Student: The target is a kinase from Pseudomonadota, possibly just one domain: MSARIFNPDAYLQTPQGRIYTSERNAQAWEQLYRDLAAALKHADPARSRLYLVMGLQGGGKTHWIAQQEARSDSNVLFLDAALPARRHRQRAIGLAREHGIPVIGVWVQVTLELALSRNARRTGDELVPEAAIRSVFSMLEPPCTEEGFTDLMMMDATAAQADAAARTAQP

The starting minibinder has 79 residues: SEKEFRFSGGDPELDQFFNALADYYREAKAEGLSHDEAVEEALSENADGLLSFFIDAKLSAKAFNEFQEFLEELEKALS

The two are predicted to dock like this:
Amino acid sequence: MSARIFNPDAYLQTPQGRIYTSERNAQAWEQLYRDLAAALKHADPARSRLYLVMGLQGGGKTHWIAQQEARSDSNVLFLDAALPARRHRQRAIGLAREHGIPVIGVWVQVTLELALSRNARRTGDELVPEAAIRSVFSMLEPPCTEEGFTDLMMMDATAAQADAAARTAQP
Amino acid sequence: SEKEFRFSGGDPELDQFFNALADYYREAKAEGLSHDEAVEEALSENADGLLSFFIDAKLSAKAFNEFQEFLEELEKALS
């Protein structure tokens, strides 16, 4: 089995671009879960694994996945989505568990320090109160093994973005 | 109706995002959550998007404050 990438944004495409609504997002996820379940059903538990690649959109996740796909010695599946809290991850982890497929968490995120630093450079009406930024960060729940992950990888989005930029800067 | 209460801050992409958050807020209120609980639910379900808009400099203090005020008006309409 070859590598397969599942991304809810692919289900939101229209001829006019991505169109996001809560209803369309729910439908996108239901279709994604149907496709993921089918792929897990056909996966070899002894050779396959599922990577939940979580965190910041545009943080280099897609590029990192492409690198892993090119290097794959085994059948791998990728779920590429934000999944900011534990409740968002449980269905994918549960599906993989039902088929005996190990799940590896990959968390790609910017630091609170970077977000506060970028905000501090803003002026006037553009300056966001630090309490609001801290509140958004408090809502993010980094993955932990108690969720059912076999292994966890924590990635700084800045480092992942630098890898992607270095490759595009060569053209 | 409640659907006629739509946020419009002038940025179509951010407006689309904020109106999706408003739908989360409406659902939470319908389930009996307080205003503060429903706001927290809407924000936590979409924390990645909030951060993304912030990093891309599309989410300003003005825009965020306008949305918070909109949710207060929406609460009055739902009461």

How does it sit?

Tutor: Every structure and binding outcome here is computed, not measured. The binder's first helix lies against target Tyr20 and Ser22. Its second pairs Glu45 with target Arg87 and rests leucines on target Leu56, Val136 and Met139. Its third makes backbone hydrogen bonds to target Asp125. This is our first baseline, the design to beat.

Student: Could the binder mutations A20L, D23Y and E45D weaken the interaction?

Tutor: Yes, they likely weaken it. In the baseline, Ala20 touches target Tyr20, Asp23 hydrogen-bonds to target Ser22, and Glu45 engages target Arg87 and His88. The candidate cannot be placed reliably, so the cause is unclear.

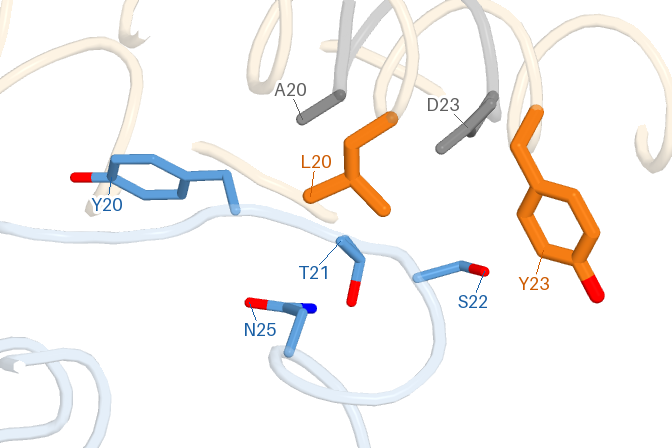
A20L and D23Y near target Tyr20 and Ser22, with old side chains gray, new ones orange and target residues blue. Here and below, any dashes link polar atoms that lie close in one sampled model; the text follows the consensus of the predictions, so the two can differ.

Student: Does I55D increase binding, decrease it or leave it unchanged?

Tutor: It greatly increases predicted binding, and becomes the baseline. In helix 2, Ile55 lies against target Arg118, whereas Asp55 only grazes target Gly58. The binder shifts, bringing Gln16 onto target Ile19 and Thr21, and Glu40 onto target Met139, while some other contacts go. The benefit probably comes from this repositioning.

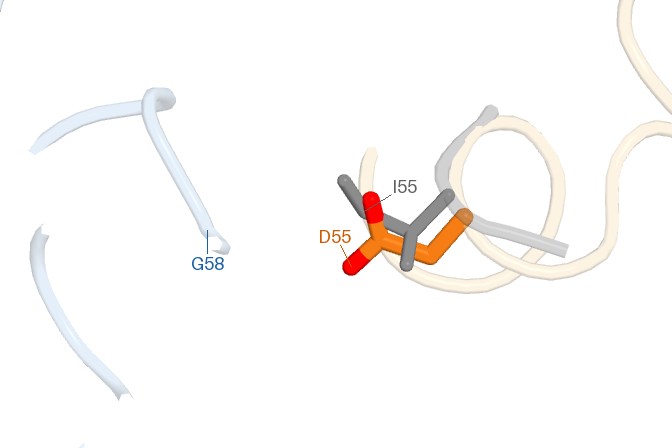
I55D near target Gly58, with the old binder laid onto the new pose.

Student: Does a candidate with E13S, E45D, L51N and F53D match, exceed or fall short of the baseline?

Tutor: It falls short in predicted binding. Asp53 gains a salt bridge to target Arg18, but binder positions 13 and 56 lose theirs. Asn51 adds a hydrogen bond to target Gly55, and Asp45 keeps the glutamate's partners, while Glu41 releases target Arg87. The lost charge pairs may outweigh the gains.

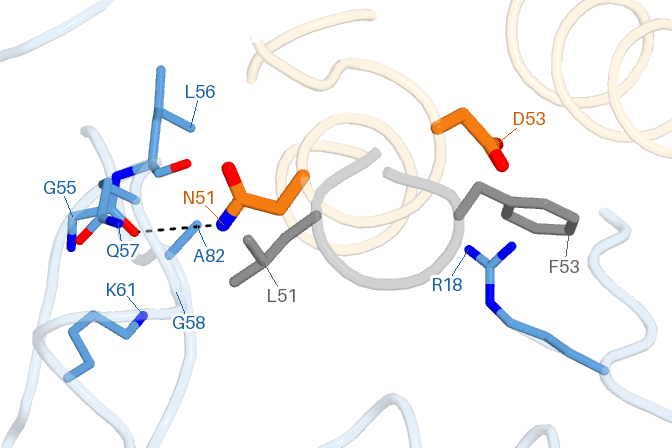
L51N and F53D near target Arg18, Gly55 and Leu56.

Student: After G49R, does binding go down?

Tutor: Yes, predicted binding drops. Gly49 in helix 2 hardly reaches target Tyr20. Arginine lies against both that ring and target Arg18, putting two positive charges close together. Repulsion may contribute, as may lost contacts with target Thr21, Gly58 and Met139.

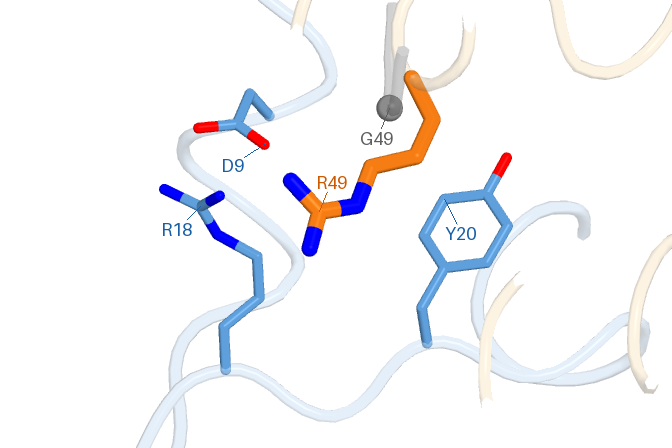
G49R near target Asp9, Arg18 and Tyr20.

Student: How do L50E, L51A and Q68E look for binding?

Tutor: Very poor: modelled binding deteriorates sharply, with no dependable placement. Leu50 and Gln68 have little target contact in the baseline, while Leu51 rests on target Leu56 and Gly58. Trimming that leucine or adding two negative charges could be responsible.

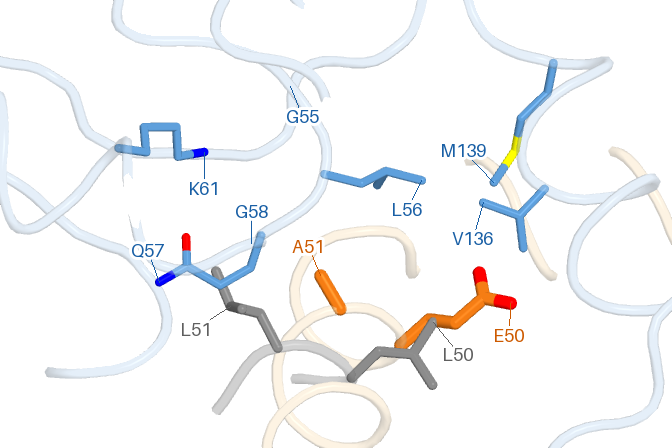
L51A and L50E near target Leu56, Gly58 and Val136.

Student: Does the binder do better with A20N, S52Y and D56A?

Tutor: No, it is predicted to bind far worse. In the baseline, Ala20 nestles against target residues 20 to 22, Ser52 hydrogen-bonds to target Asp9 and Arg18, and Asp56 pairs with that arginine. Crowding and lost polar bonds are plausible, but the new arrangement is uncertain.

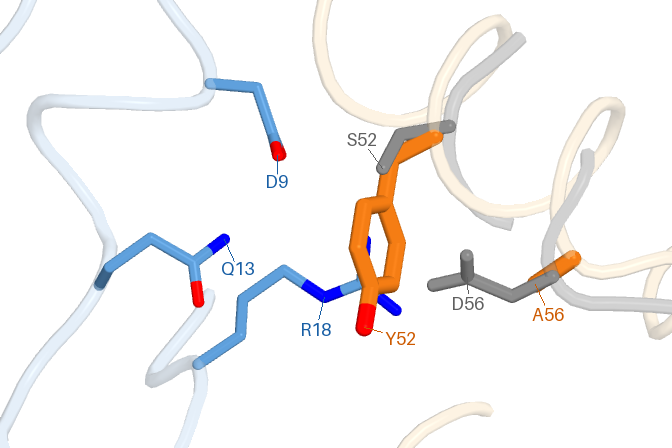
S52Y and D56A near target Asp9 and Arg18, with the candidate laid onto the earlier pose.

Student: Could F54L, S60P and F64W weaken the interaction?

Tutor: Unlikely; they are expected to strengthen it, and all join the baseline. The old residues offer little contact. Now Leu54 meets target Val128, and Trp64 in helix 3 covers target Pro129, Ala131 and Ala132, while the loop's Pro60 only skims the surface. Fuller coverage of this nonpolar patch probably helps, though no single mutation can be credited.

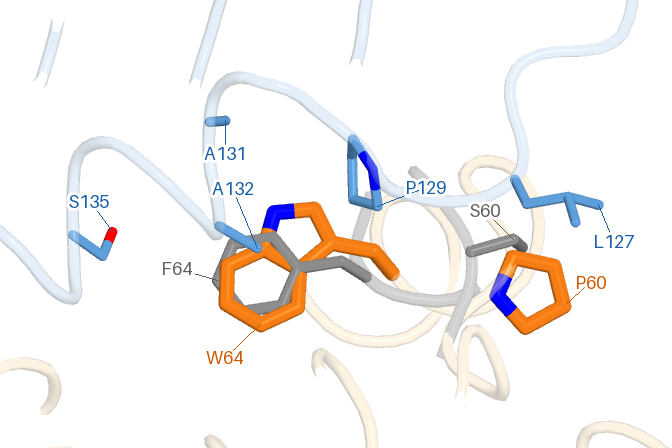
F64W and S60P near target Leu127, Pro129 and Ala132, with the old binder laid onto the new pose.

Student: How would you classify the effect of E40L, G49R, A57G and A61I?

Tutor: Predicted binding increases, and all four carry forward. Leu40 reaches target Ser135 and Met139, where the baseline's glutamate has no lasting contact. Ile61 extends alanine's contact with target Pro129 to Leu127 and Val128, and Gly57 stays peripheral. Arg49 again sits near target Arg18, so the added nonpolar packing may be offsetting a cost.

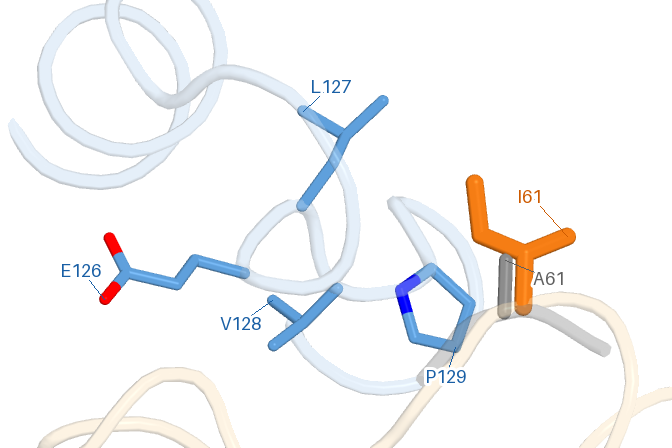
A61I near target Leu127, Val128 and Pro129.

Student: Does D23V retain, exceed or fall short of the baseline's binding?

Tutor: It retains it in the prediction, and the baseline stays. Valine still touches target Ser22 but lacks aspartate's hydrogen bond, suggesting that this bond from helix 1 is dispensable.

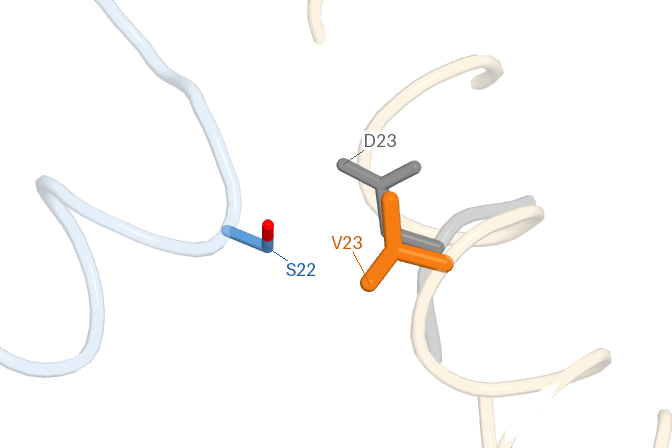
D23V beside target Ser22.

Student: Does binding fall after F17R, D23N, A47I and F53W?

Tutor: Yes, computed binding falls steeply, and no convincing pose emerges. In the baseline, Phe17 rests on target Tyr20 and Ala47 on target Pro84, so charge at one or bulk at the other could disturb the fit. The mutations beside target Ser22 and Val128 may also contribute.

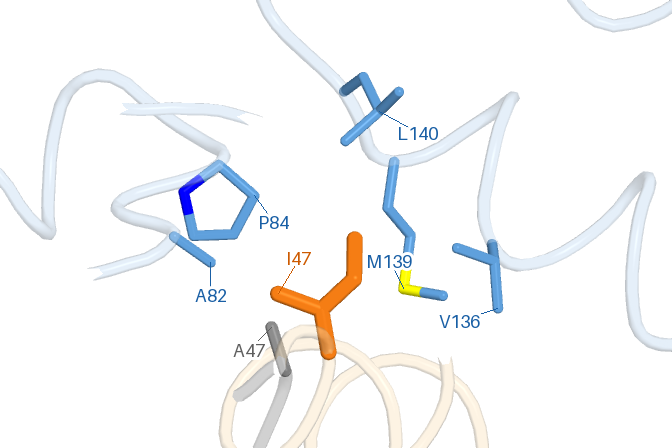
A47I near target Ala82, Pro84 and Met139.

Student: What is the outlook for Q16L, N46Q, F53Y and I61T?

Tutor: Poor, with much weaker binding expected. Leu16 cannot make glutamine's hydrogen bond to the backbone of target Tyr20. Thr61 keeps target Pro129 but loses Leu127 and Val128. Gln46 and Tyr53 preserve the earlier contacts, making positions 16 and 61 the likelier causes.

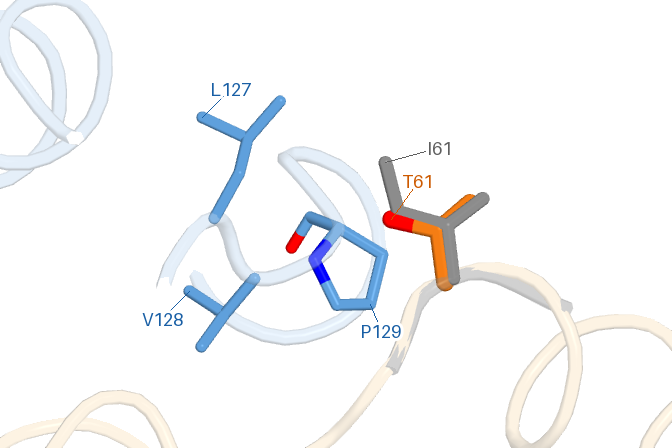
I61T near target Leu127, Val128 and Pro129.

Student: Is binding better with A20G, E45F and I61R?

Tutor: No, the prediction is far worse, with no trustworthy placement. Glycine may loosen helix 1 beside target Tyr20, phenylalanine cannot form the salt bridge to target Arg87, and arginine puts charge where Ile61 covers a nonpolar patch. Their effects cannot be separated here.

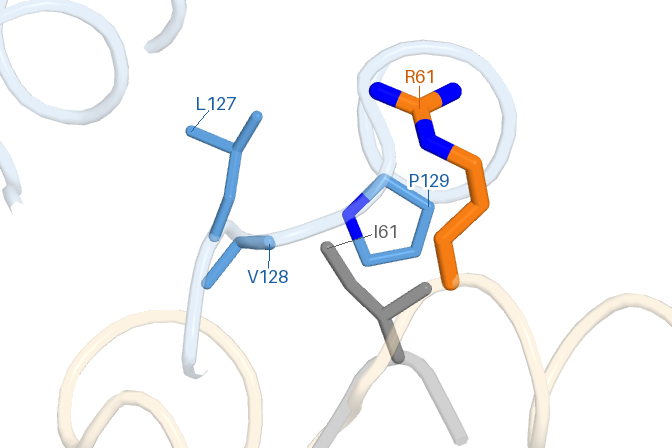
I61R near target Leu127, Val128 and Pro129.

Student: Could S44Y, L51I and L54D weaken the interaction?

Tutor: Yes, a large loss is predicted, and the pose is unresolved. In the baseline's second helix, Ser44 hydrogen-bonds to target Arg87, Leu51 touches target Leu56 and Val136, and Leu54 meets target Val128 and Ala132. Added bulk, altered branching or charge could each spoil that fit.

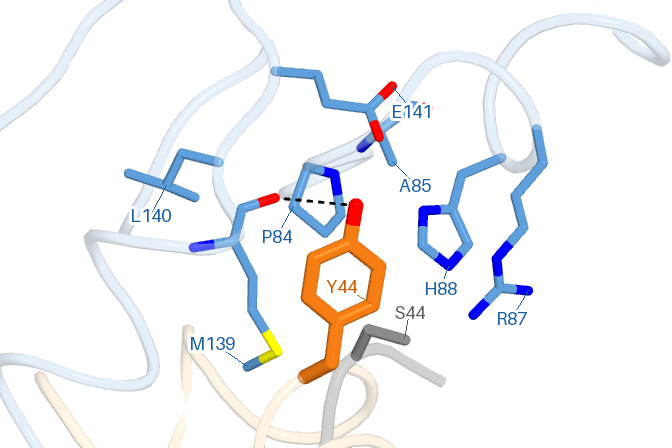
S44Y near target Arg87, His88 and Met139.

Student: With E45F alone, is binding increased, decreased or unchanged?

Tutor: Essentially unchanged in the model, so Glu45 stays. Phenylalanine gives up the salt bridge to target Arg87 and hydrogen bond to target His88, but leans on that histidine, which also gains a bond from binder Ser44. These exchanges may balance out.

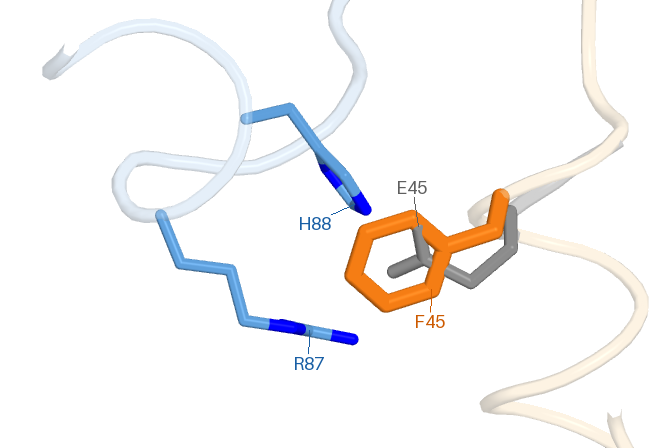
E45F near target Arg87 and His88.

Student: Does A20Q match, exceed or fall short of the baseline?

Tutor: It falls far short in predicted binding. Alanine fits against target Tyr20, Thr21 and Ser22; glutamine keeps only the tyrosine, and helix 2 loses contacts too. The site seems too tight for a longer side chain.

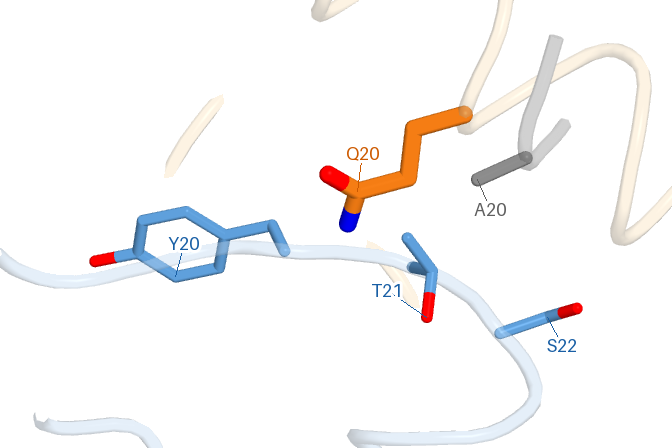
A20Q near target Tyr20, Thr21 and Ser22.

Student: After A20I, E45T, D55I and W64F, does binding go down?

Tutor: Yes, modelled binding drops greatly. Ile20 keeps only target Tyr20, Thr45 trades the salt bridge with target Arg87 for a hydrogen bond, and Phe64 loses tryptophan's hold on target Pro129 and Ala132. The binder shifts, with Ile55 back against target Arg118, possibly undoing the earlier repositioning.

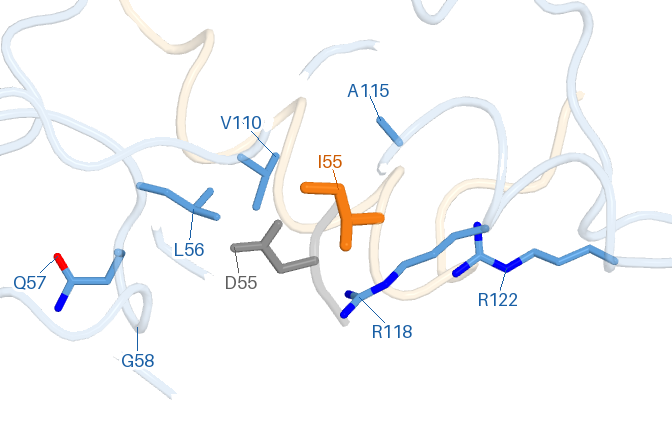
D55I near target Val110, Ala115, Arg118 and Arg122.

Student: How does R49K look?

Tutor: Unremarkable: predicted binding is level, and Arg49 stays. Lysine keeps the contact with target Tyr20 and leaves target Arg18, so reduced repulsion may cancel lost packing.

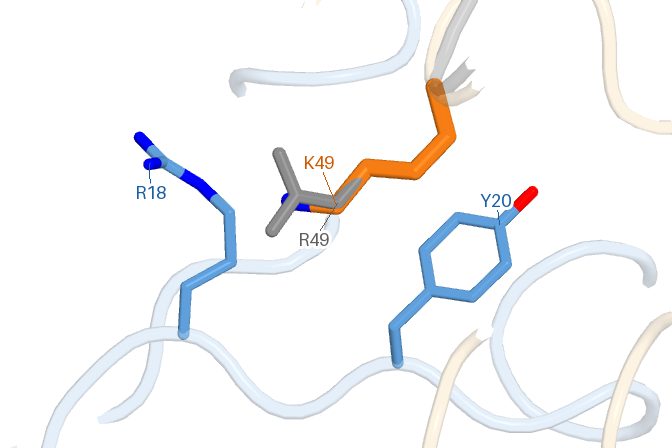
R49K near target Arg18 and Tyr20.

Student: Does it bind better with K3S, L50F and L59M?

Tutor: No, it is expected to bind about the same, so none is kept. Position 3 remains off the interface. Phe50 spreads from target Val136 to Ala132 and Met139, and Met59 adds target Val128, but binder Ser44 and Ile61 lose contacts, perhaps cancelling the gain.

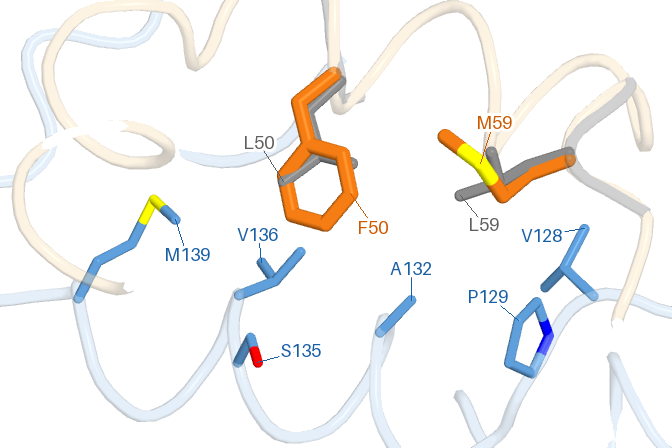
L50F and L59M near target Val128, Pro129, Val136 and Met139.

Student: Which design is best overall?

Tutor: The one carrying E40L, G49R, F54L, I55D, A57G, S60P, A61I and F64W. It has a confidently modelled interface and far better predicted binding than the start: SEKEFRFSGGDPELDQFFNALADYYREAKAEGLSHDEAVLEALSENADRLLSFLDDGKLPIKAWNEFQEFLEELEKALS

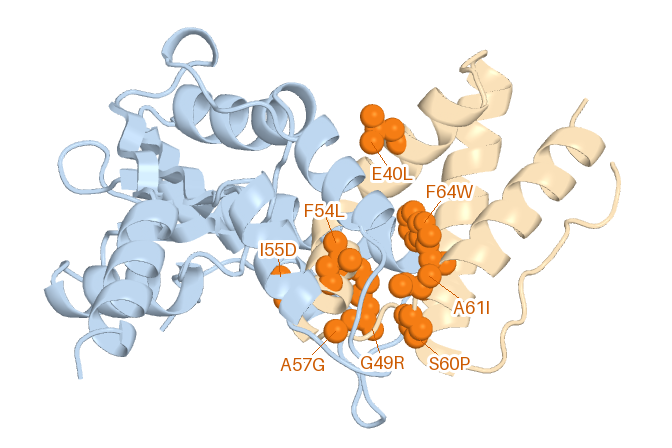
The final complex, with the target pale blue, the binder pale orange and side chains that differ from the start as orange spheres.

Student: What does this target want from a binder?

Tutor: The clearest predicted preferences, from single mutations, are small Ala20 against target residues 20 to 22, and aspartate over isoleucine at binder position 55.

Grouped mutations favor nonpolar coverage: Leu54, Ile61 and Trp64 over the target stretch from Leu127 to Ala132, Leu40 on target Met139, and Leu51 on target Leu56 and Val136. They also suggest keeping Gln16 for its hydrogen bond, and compact Ser44 and Ala47.

Binder position 23 tolerates valine, 45 phenylalanine and 49 lysine. The predictions argue against bulk at 20, against introducing Arg49 on its own beside target Arg18 and, less certainly, against polar or charged side chains at binder positions 51, 54 and 61.